# Mutating a minibinder against a Nocardiopsis ArsR-family transcriptional regulator

Target sequence: MLTSEQRLSAIQRLGRALSDPTRCRLLLALLEGPDYPAGLADRLGLTRQNVSNHLACLRDCGLVHTHARGRQVSYELVDDSLAHALEDLLQVVWGTTQPHETLTPSGEQSRAV

Starting binder sequence: MSAAEYERLAERLIDVAFRLLAVARRNMGLDDDDDVDEEIVFLEQFYEAMSKELGEGLFEAFRRVFRRARRRLEEERRRRS

Backbone model:
């Protein structure tokens, strides 16, 4: 059983993972179905090592499962509840700004809470 | 898009945040513990993440809805303490 401190640390890692653009792109790619690091790297234009590192973080946050497939490990979203939440997120964030692509160049100016 | 439509979208984003947290808790083997501190921490991190992605109209509505949600959690924390 995790201590309160360990639980809070896990939640903070989850929040940081969801603020990472590459991890978000990986989650959205997995909405299309299971895939492995080589396939995801090709689709996203990233190195296999970079993708594998991101996927490991997502697994540790409880968002993806692994499945052995010969010499490689396949990744998939943990369940339909996650998929539905991600679909809603996609529709709200990208459906209201650009149906095809996200416009993300700036807006780095500080935004107050 | 109307102010009312922005408000509805902002409320959907808050709902998404809590759904994501619930999924992660379930799959990390955390007990079904409704720890309000964890909810506040995650909500704040989700807000920070969305601040980088939202256009001005939706962000302003999201900021208001976020602040309302955080206040309710803070009040709940005081009741439980």
């Amino acid at each position: 059983m995790l201590t309160s401190e360990q639980r809070l640390s896990a939640i903070q890692r989850l929040g940081r993972a969801l603020s990472d653009p590459t991890r978000c792109r990986l989650l959205l790619a997995l909405l299309e179905g299971p895939d492995y690091p080589a396939g995801l790297a090709d689709r996203l234009g990233l190195t296999r090592q970079n993708v594998s590192n991101h996927l490991a973080c997502l697994r540790d946050c409880g968002l993806v499962h692994t499945h052995a497939r010969g010499r490689q490990v396949s990744y998939e979203l943990v369940d339909d509840s996650l998929a539905h939440a991600l679909e809603d997120l996609l529709q709200v964030v990208w459906g209201t700004t650009q149906p095809h692509e996200t416009l993300t160049p700036s807006g780095e100016q500080s935004r107050a809470v | 898009m109307s102010a009312a439509e922005y408000e509805r979208l902002a409320e959907r984003l808050i709902d998404v945040a809590f759904r994501l947290l619930a999924v992660a808790r379930r799959n990390m083997g955390l007990d079904d513990d409704d720890d309000v501190d964890e909810e506040i921490v995650f909500l704040e991190q989700f807000y920070e993440a969305m601040s980088k992605e939202l256009g001005e109209g939706l962000f302003e509505a999201f900021r208001r809805v976020f602040r309302r949600a955080r206040r309710r959690l803070e009040e709940e924390r005081r009741r439980r303490s």

The site on this ArsR-family regulator is mostly helical. It offers hydrophobic side chains, including I11, L14, L18, L89 and V92, alongside the charged R7, D79 and D88. The 81-residue binder meets it mainly with two helices. Helix 1 runs from target V92 past A85 toward G62, while helix 2 follows the target from R7 to S19.

Structures and binding outcomes here are all computed, and nothing has been measured. Each design is made from the best design so far and compared with it, and mutations always name binder residues.

## 1. R19→Y

Binder R19, in helix 1, forms a salt bridge with target D88, hydrogen-bonds to the backbone of H84 and rests against A85. Tyrosine here is predicted to impair binding severely. The binder can no longer be placed reliably, plausibly because a neutral, rigid ring cannot reproduce arginine's charge pairing and reach.

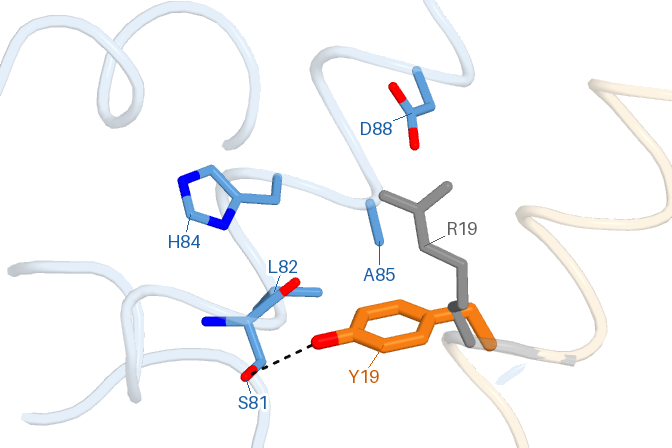
R19→Y near target H84, A85 and D88, with the old side chain gray, the new one orange and target residues blue. Each close-up shows one of several predicted models, with close polar atoms joined by dashes; the text goes by what most predictions agree on, which may be fewer bonds.

## 2. L9→D + F42→Y

Binder L9 in helix 1 lies against target V92, and F42 in helix 2 covers target I11, L14, G15 and L18. Together, the mutations are predicted to impair binding greatly. No dependable complex emerges. Both put polar groups against hydrophobic surface, so either could be responsible.

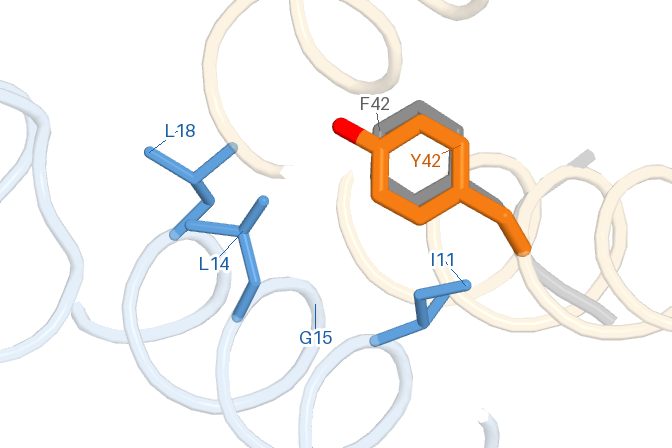
F42→Y with target I11, L14, G15 and L18.

## 3. N27→G

Near the end of helix 1, binder N27 contacts target G62 and V78. Removing its side chain is predicted to improve binding, and this becomes the best design so far. G27 only grazes target G62. Elsewhere, binder E38 gains contact with target L8, and binder M1 leaves target T96. The contacts do not explain the gain, though a polar amide may fit poorly beside these target loops.

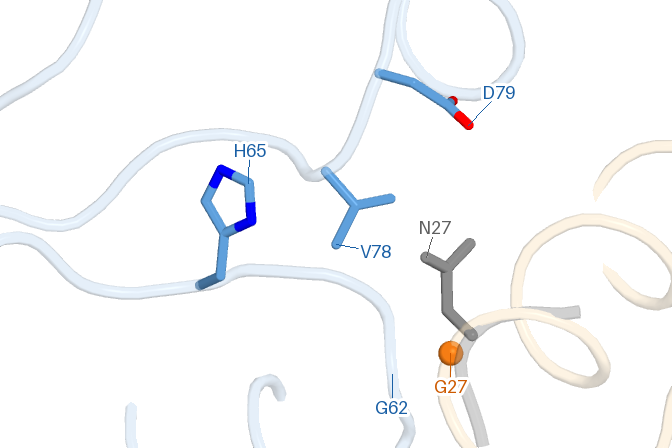
N27→G with target G62, H65, V78 and D79.

## 4. Q45→F

Binder Q45, in helix 2, sits over target G15. With phenylalanine, predicted binding stays about the same, and the mutation is not kept. The ring reaches target Q12, G15 and R16, but binder A49 loses target S19, so gains and losses may cancel.

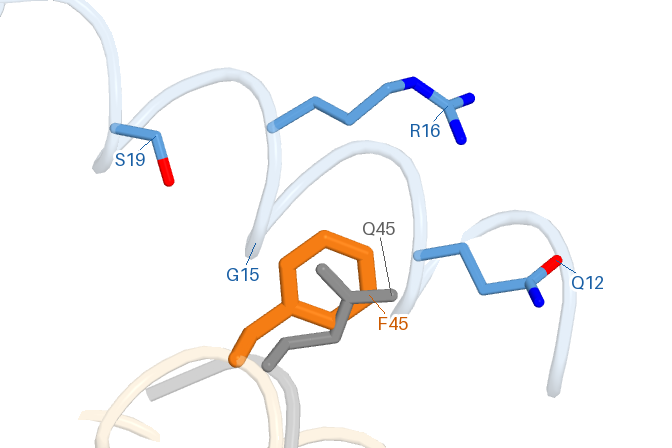
Q45→F with target Q12, G15, R16 and S19.

## 5. A3→E + E53→V

Neither binder A3 in helix 1 nor E53 in helix 2 touches the target consistently. The pair leaves predicted binding essentially unchanged and is set aside. E3 remains free, V53 brushes target V93, and binder L30 loses a backbone hydrogen bond to target R7. The new contact may be too light to matter.

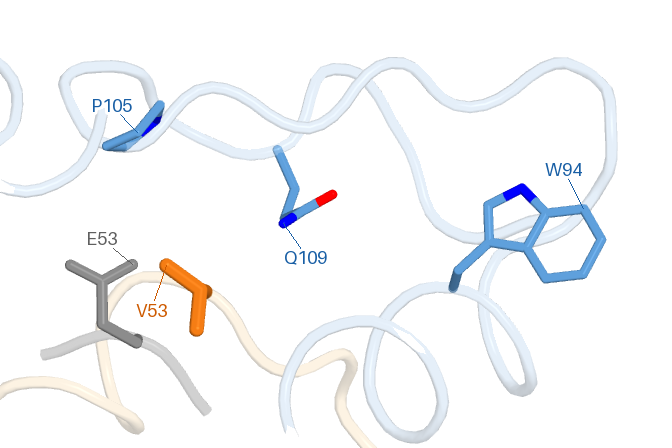
E53→V with target W94, P105 and Q109.

## 6. F42→Y

Binder F42, which lies on target I11, L14, G15 and L18, now changes alone. The added hydroxyl is predicted to impair binding drastically. The model finds no convincing placement, probably because this snug, nonpolar patch has neither room nor a hydrogen-bond partner for it. This mutation could therefore account for design 2, leaving the effect of L9→D unknown.

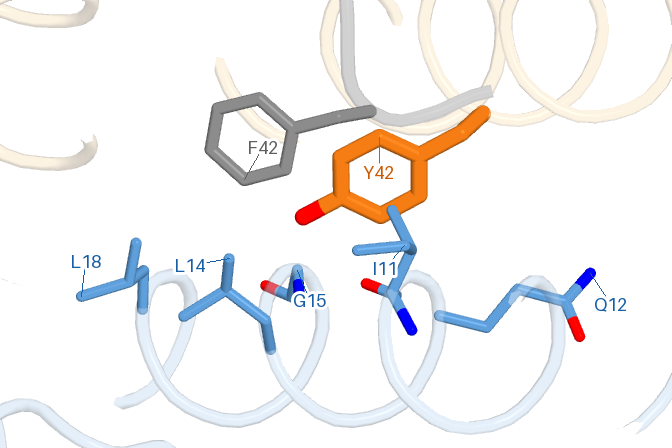
F42→Y laid onto the earlier design's pose, with target I11, L14, G15 and L18.

## 7. Q45→M + E53→V

Binder Q45 contacts target G15, while E53 has no steady partner. This combination is predicted to improve binding, and both mutations join N27→G in the best design so far. M45 spans target Q12, G15 and R16, and V53 settles against target V93. Binder L30 loses its backbone hydrogen bond to target R7, and binder E38 leaves target L8.

More nonpolar contact along helix 2 is a likely reason, but neither mutation can take the credit alone. E53→V brings no gain in design 5, and phenylalanine at 45 reaches the same target residues without benefit.

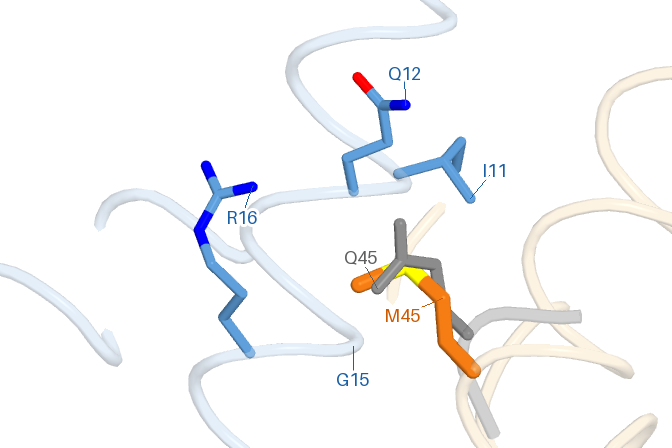
Q45→M with target I11, Q12, G15 and R16.

## 8. L54→W

Binder L54, in the loop after helix 2, makes only glancing contact with target V93. Tryptophan is predicted to impair binding sharply. W54 does lie against target L89 and V93, and binder Y6 reaches target T96, but binder M50 and V53 lose their contacts with L89 and V93, respectively. The large ring seems to displace its neighbours and may disturb the binder's own packing.

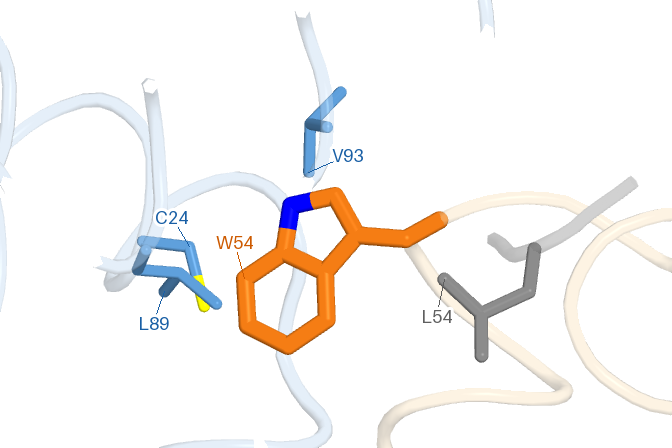
L54→W with the old binder laid onto the new pose, beside target C24, L89 and V93.

## 9. R12→W + A49→H

Binder R12 makes a salt bridge with target D88, hydrogen-bonds to Q91 and leans on V92, while binder A49 meets target S19. Changing both is predicted to impair binding heavily. The complex becomes too uncertain to read. Losing arginine's polar interactions and crowding the space at 49 are both possible causes.

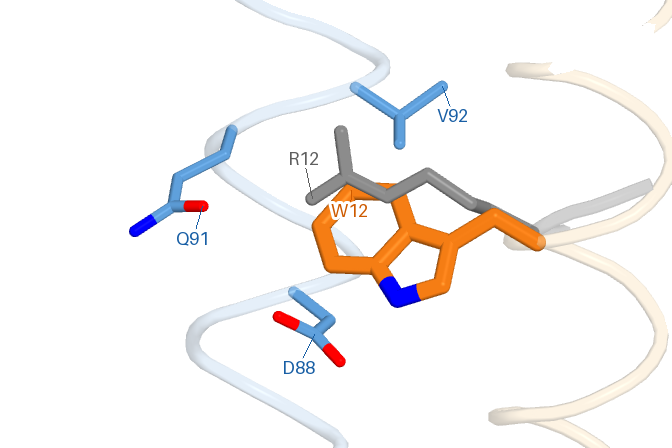
R12→W laid onto the earlier design's pose, with target D88, Q91 and V92.

## 10. F66→Y

Binder F66 belongs to helix 3 and has no lasting target contact. Predicted binding hardly moves, so phenylalanine stays. Y66 is also away from the target, although the contact between binder V53 and target V93 drops out. The same substitution is costly at 42, which suggests that a hydroxyl's price depends on its surroundings.

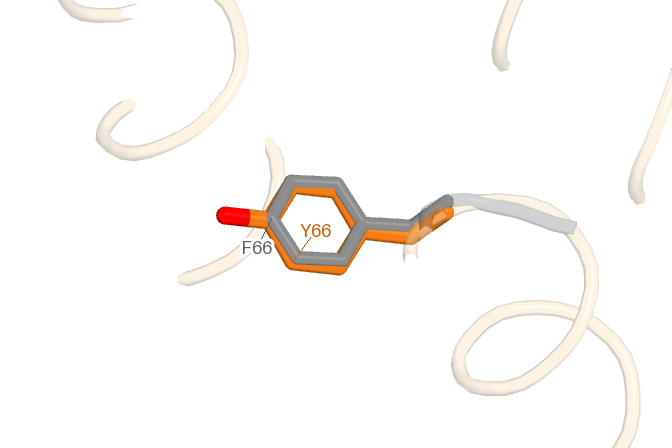
F66→Y, with no target residue close enough to draw.

## 11. E38→Q

In helix 2, binder E38 lies against target R7 and I11 and forms a salt bridge with R7. The neutral amide makes little difference to predicted binding and is not adopted. Q38 keeps only I11, and binder V41 loses target L8. Binder L30, however, gains contact with I11 and a backbone hydrogen bond to R7, which may compensate for the missing salt bridge.

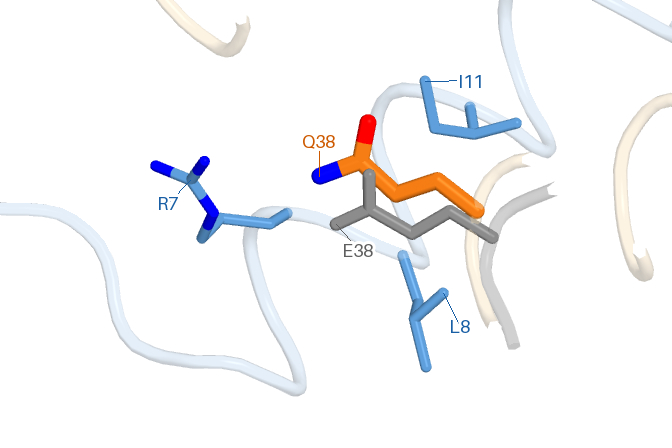
E38→Q with target R7, L8 and I11.

## 12. L54→D

Binder L54, just within reach of target V93, becomes aspartate. This is predicted to impair binding greatly. D54 has no consistent target contact, while binder E38 gains target L8. Such small shifts do not explain the result. Since both a bulky and a charged replacement fare badly, leucine may help hold the binder's loop in shape.

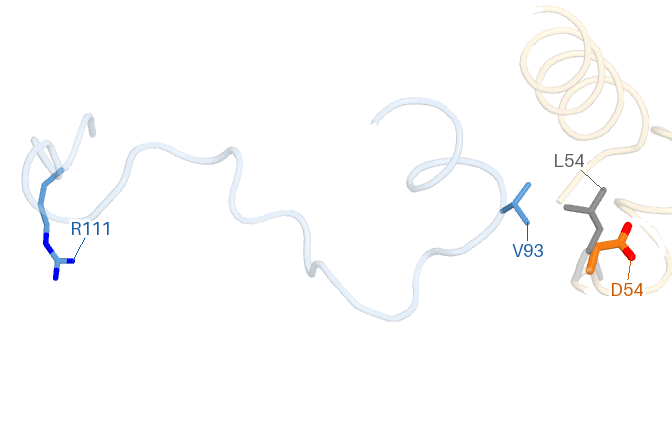
L54→D with target V93 and R111.

## 13. V53→M

Binder V53 rests on target V93. Methionine gives much the same predicted binding, and valine is retained. The longer chain only skims target V93 and T97, suggesting an edge position that does not demand a close fit.

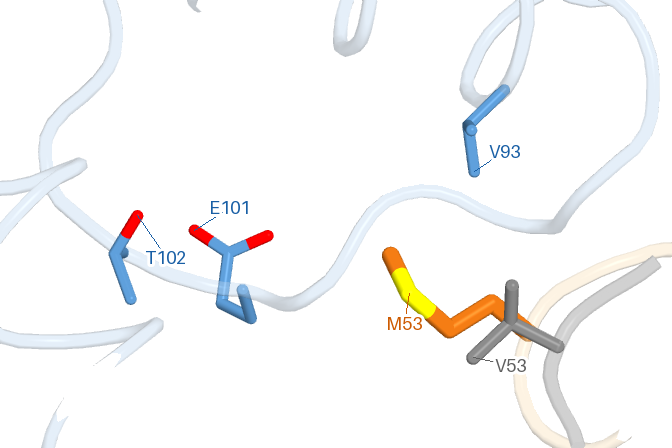
V53→M with target V93, E101 and T102.

## 14. K52→P + V53→R

At the end of helix 2, binder K52 has no regular target partner, and V53 contacts target V93. No real change in binding is predicted, and neither mutation is carried forward. P52 stays off the target, while R53 hydrogen-bonds to the backbone of target L18. That bond may replace the nonpolar contact, and proline may be tolerable because the helix is about to end.

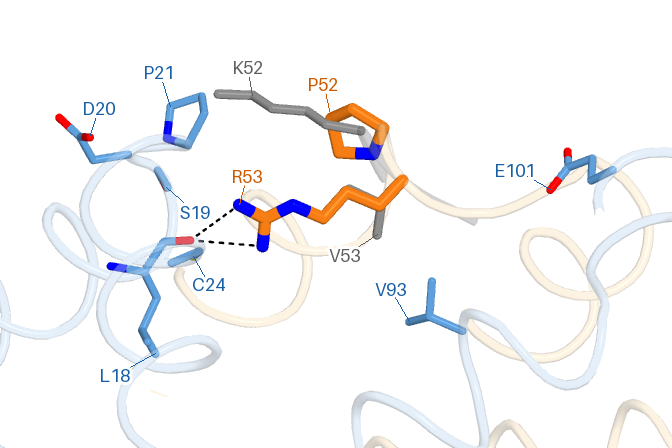
K52→P + V53→R with target residues including L18, S19 and V93.

## 15. E38→A

Binder E38 pairs with target R7 and also touches I11. Shortening it to alanine is predicted to impair binding. A38 retains only I11, binder V53 loses target V93, and binder R25 is no longer near the like-charged target R7. Glutamine gives up the salt bridge without a penalty, so side-chain length, or the compensation seen in design 11, may matter more than charge.

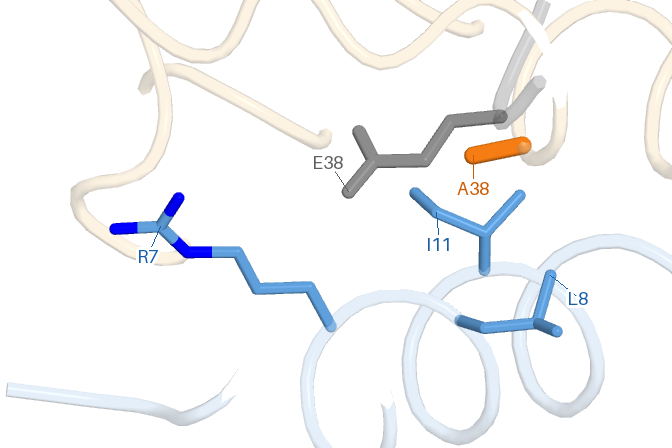
E38→A with target R7, L8 and I11.

## 16. R19→Q + E38→L

Binder R19 engages target H84, A85 and D88, and binder E38 engages target R7 and I11. The two mutations are predicted to impair binding severely. Q19 scarcely reaches A85 and D88, whereas L38 still contacts R7 and I11. Binder D35 takes over the salt bridge with R7, binder R25 is no longer close to it, and binder L21 loses I11. Given design 1, losing R19 is the likelier cause, though neither mutation is isolated.

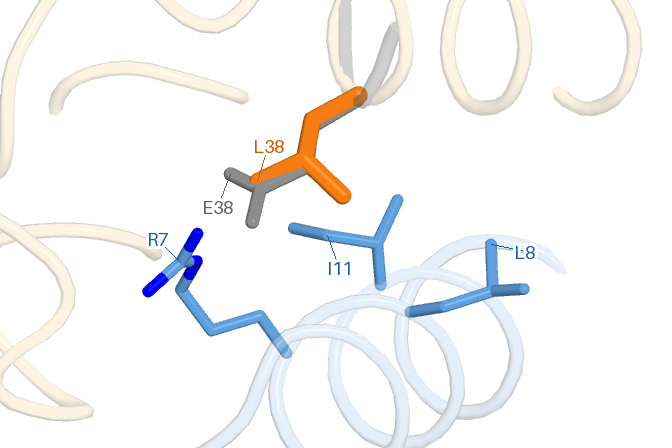
E38→L with target R7, L8 and I11.

## 17. F46→R

Binder F46, in helix 2, has only marginal contact with target L89. Arginine in its place is predicted to impair binding drastically. No trustworthy arrangement of the two chains results. The original contact is too slight to explain this, but the ring may support the binder's core beside the interface, where burying a charge would be costly.

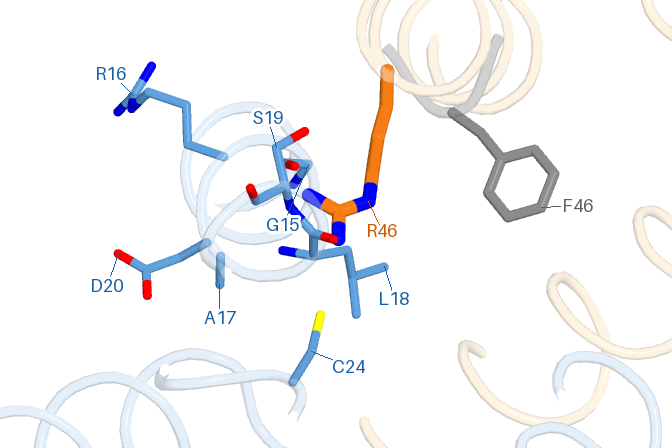
F46→R laid onto the earlier design's pose, with target G15 through D20 and C24.

## 18. L30→M

From the loop between helices 1 and 2, binder L30 touches target L2 and R7. Predicted binding is about level with methionine, so leucine remains. M30 keeps R7 and trades target L2 for I11, apparently an even exchange of hydrophobic contact.

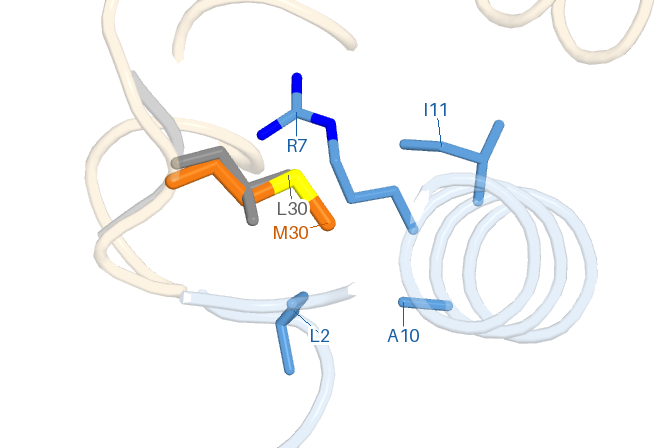
L30→M with target L2, R7, A10 and I11.

## 19. G27→A + L54→A

Binder G27 lightly touches target G62, as binder L54 does target V93. Alanine at both positions is predicted to impair binding greatly. A27 makes fuller contact with G62, while A54 has no steady hold on the target. The other results at 54 point toward the loss of leucine, but crowding at 27 cannot be excluded.

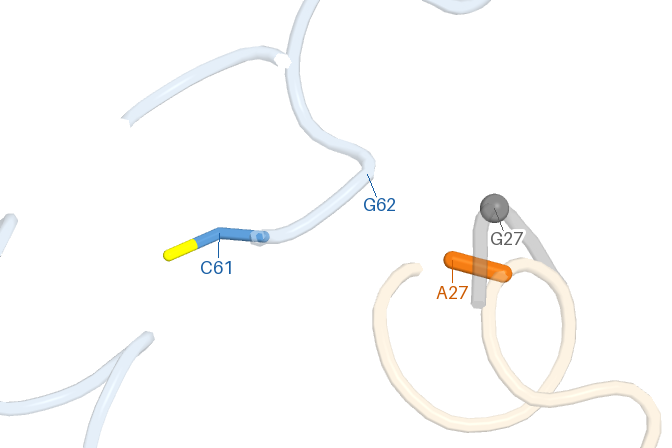
G27→A with target C61 and G62.

## The best design and what the target favors

Design 7 is the best overall. It carries N27→G + Q45→M + E53→V, which together are predicted to improve binding over the start.

Final binder sequence: MSAAEYERLAERLIDVAFRLLAVARRGMGLDDDDDVDEEIVFLEMFYEAMSKVLGEGLFEAFRRVFRRARRRLEEERRRRS

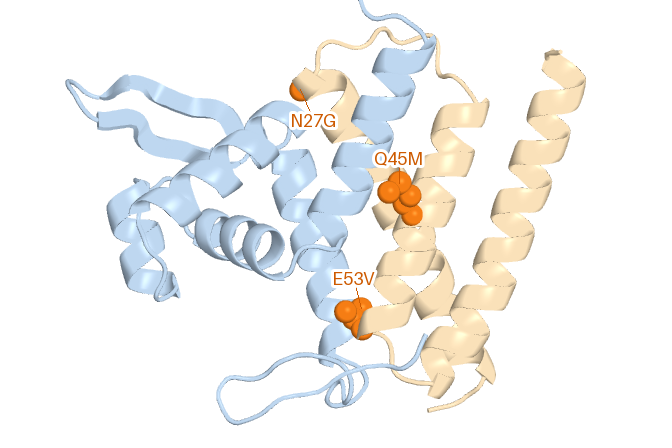
The whole final complex, with the target pale blue, the binder pale orange and side chains that differ from the start as orange spheres.

The predictions favor a hydrophobic centre with charged partners beside it. The clearest preferences are phenylalanine at binder position 42, against target I11, L14, G15 and L18, and arginine at 19, facing target D88 and the H84 backbone. Binder R12 also pairs with D88 and seems worth keeping, though the evidence comes from a double mutation. Binder F46 and L54 are favored despite their light target contact, perhaps because they support the fold.

Around this centre, the predictions favor glycine at binder position 27, beside target G62, and methionine at 45 together with valine at 53. Position 53 accepts other side chains, 30 takes leucine or methionine, and 38 takes glutamate or glutamine more readily than alanine. The changes they argue against are a hydroxyl on the ring at 42, loss of arginine at 19, arginine at 46, and a bulky, charged or probably even small replacement for leucine at 54.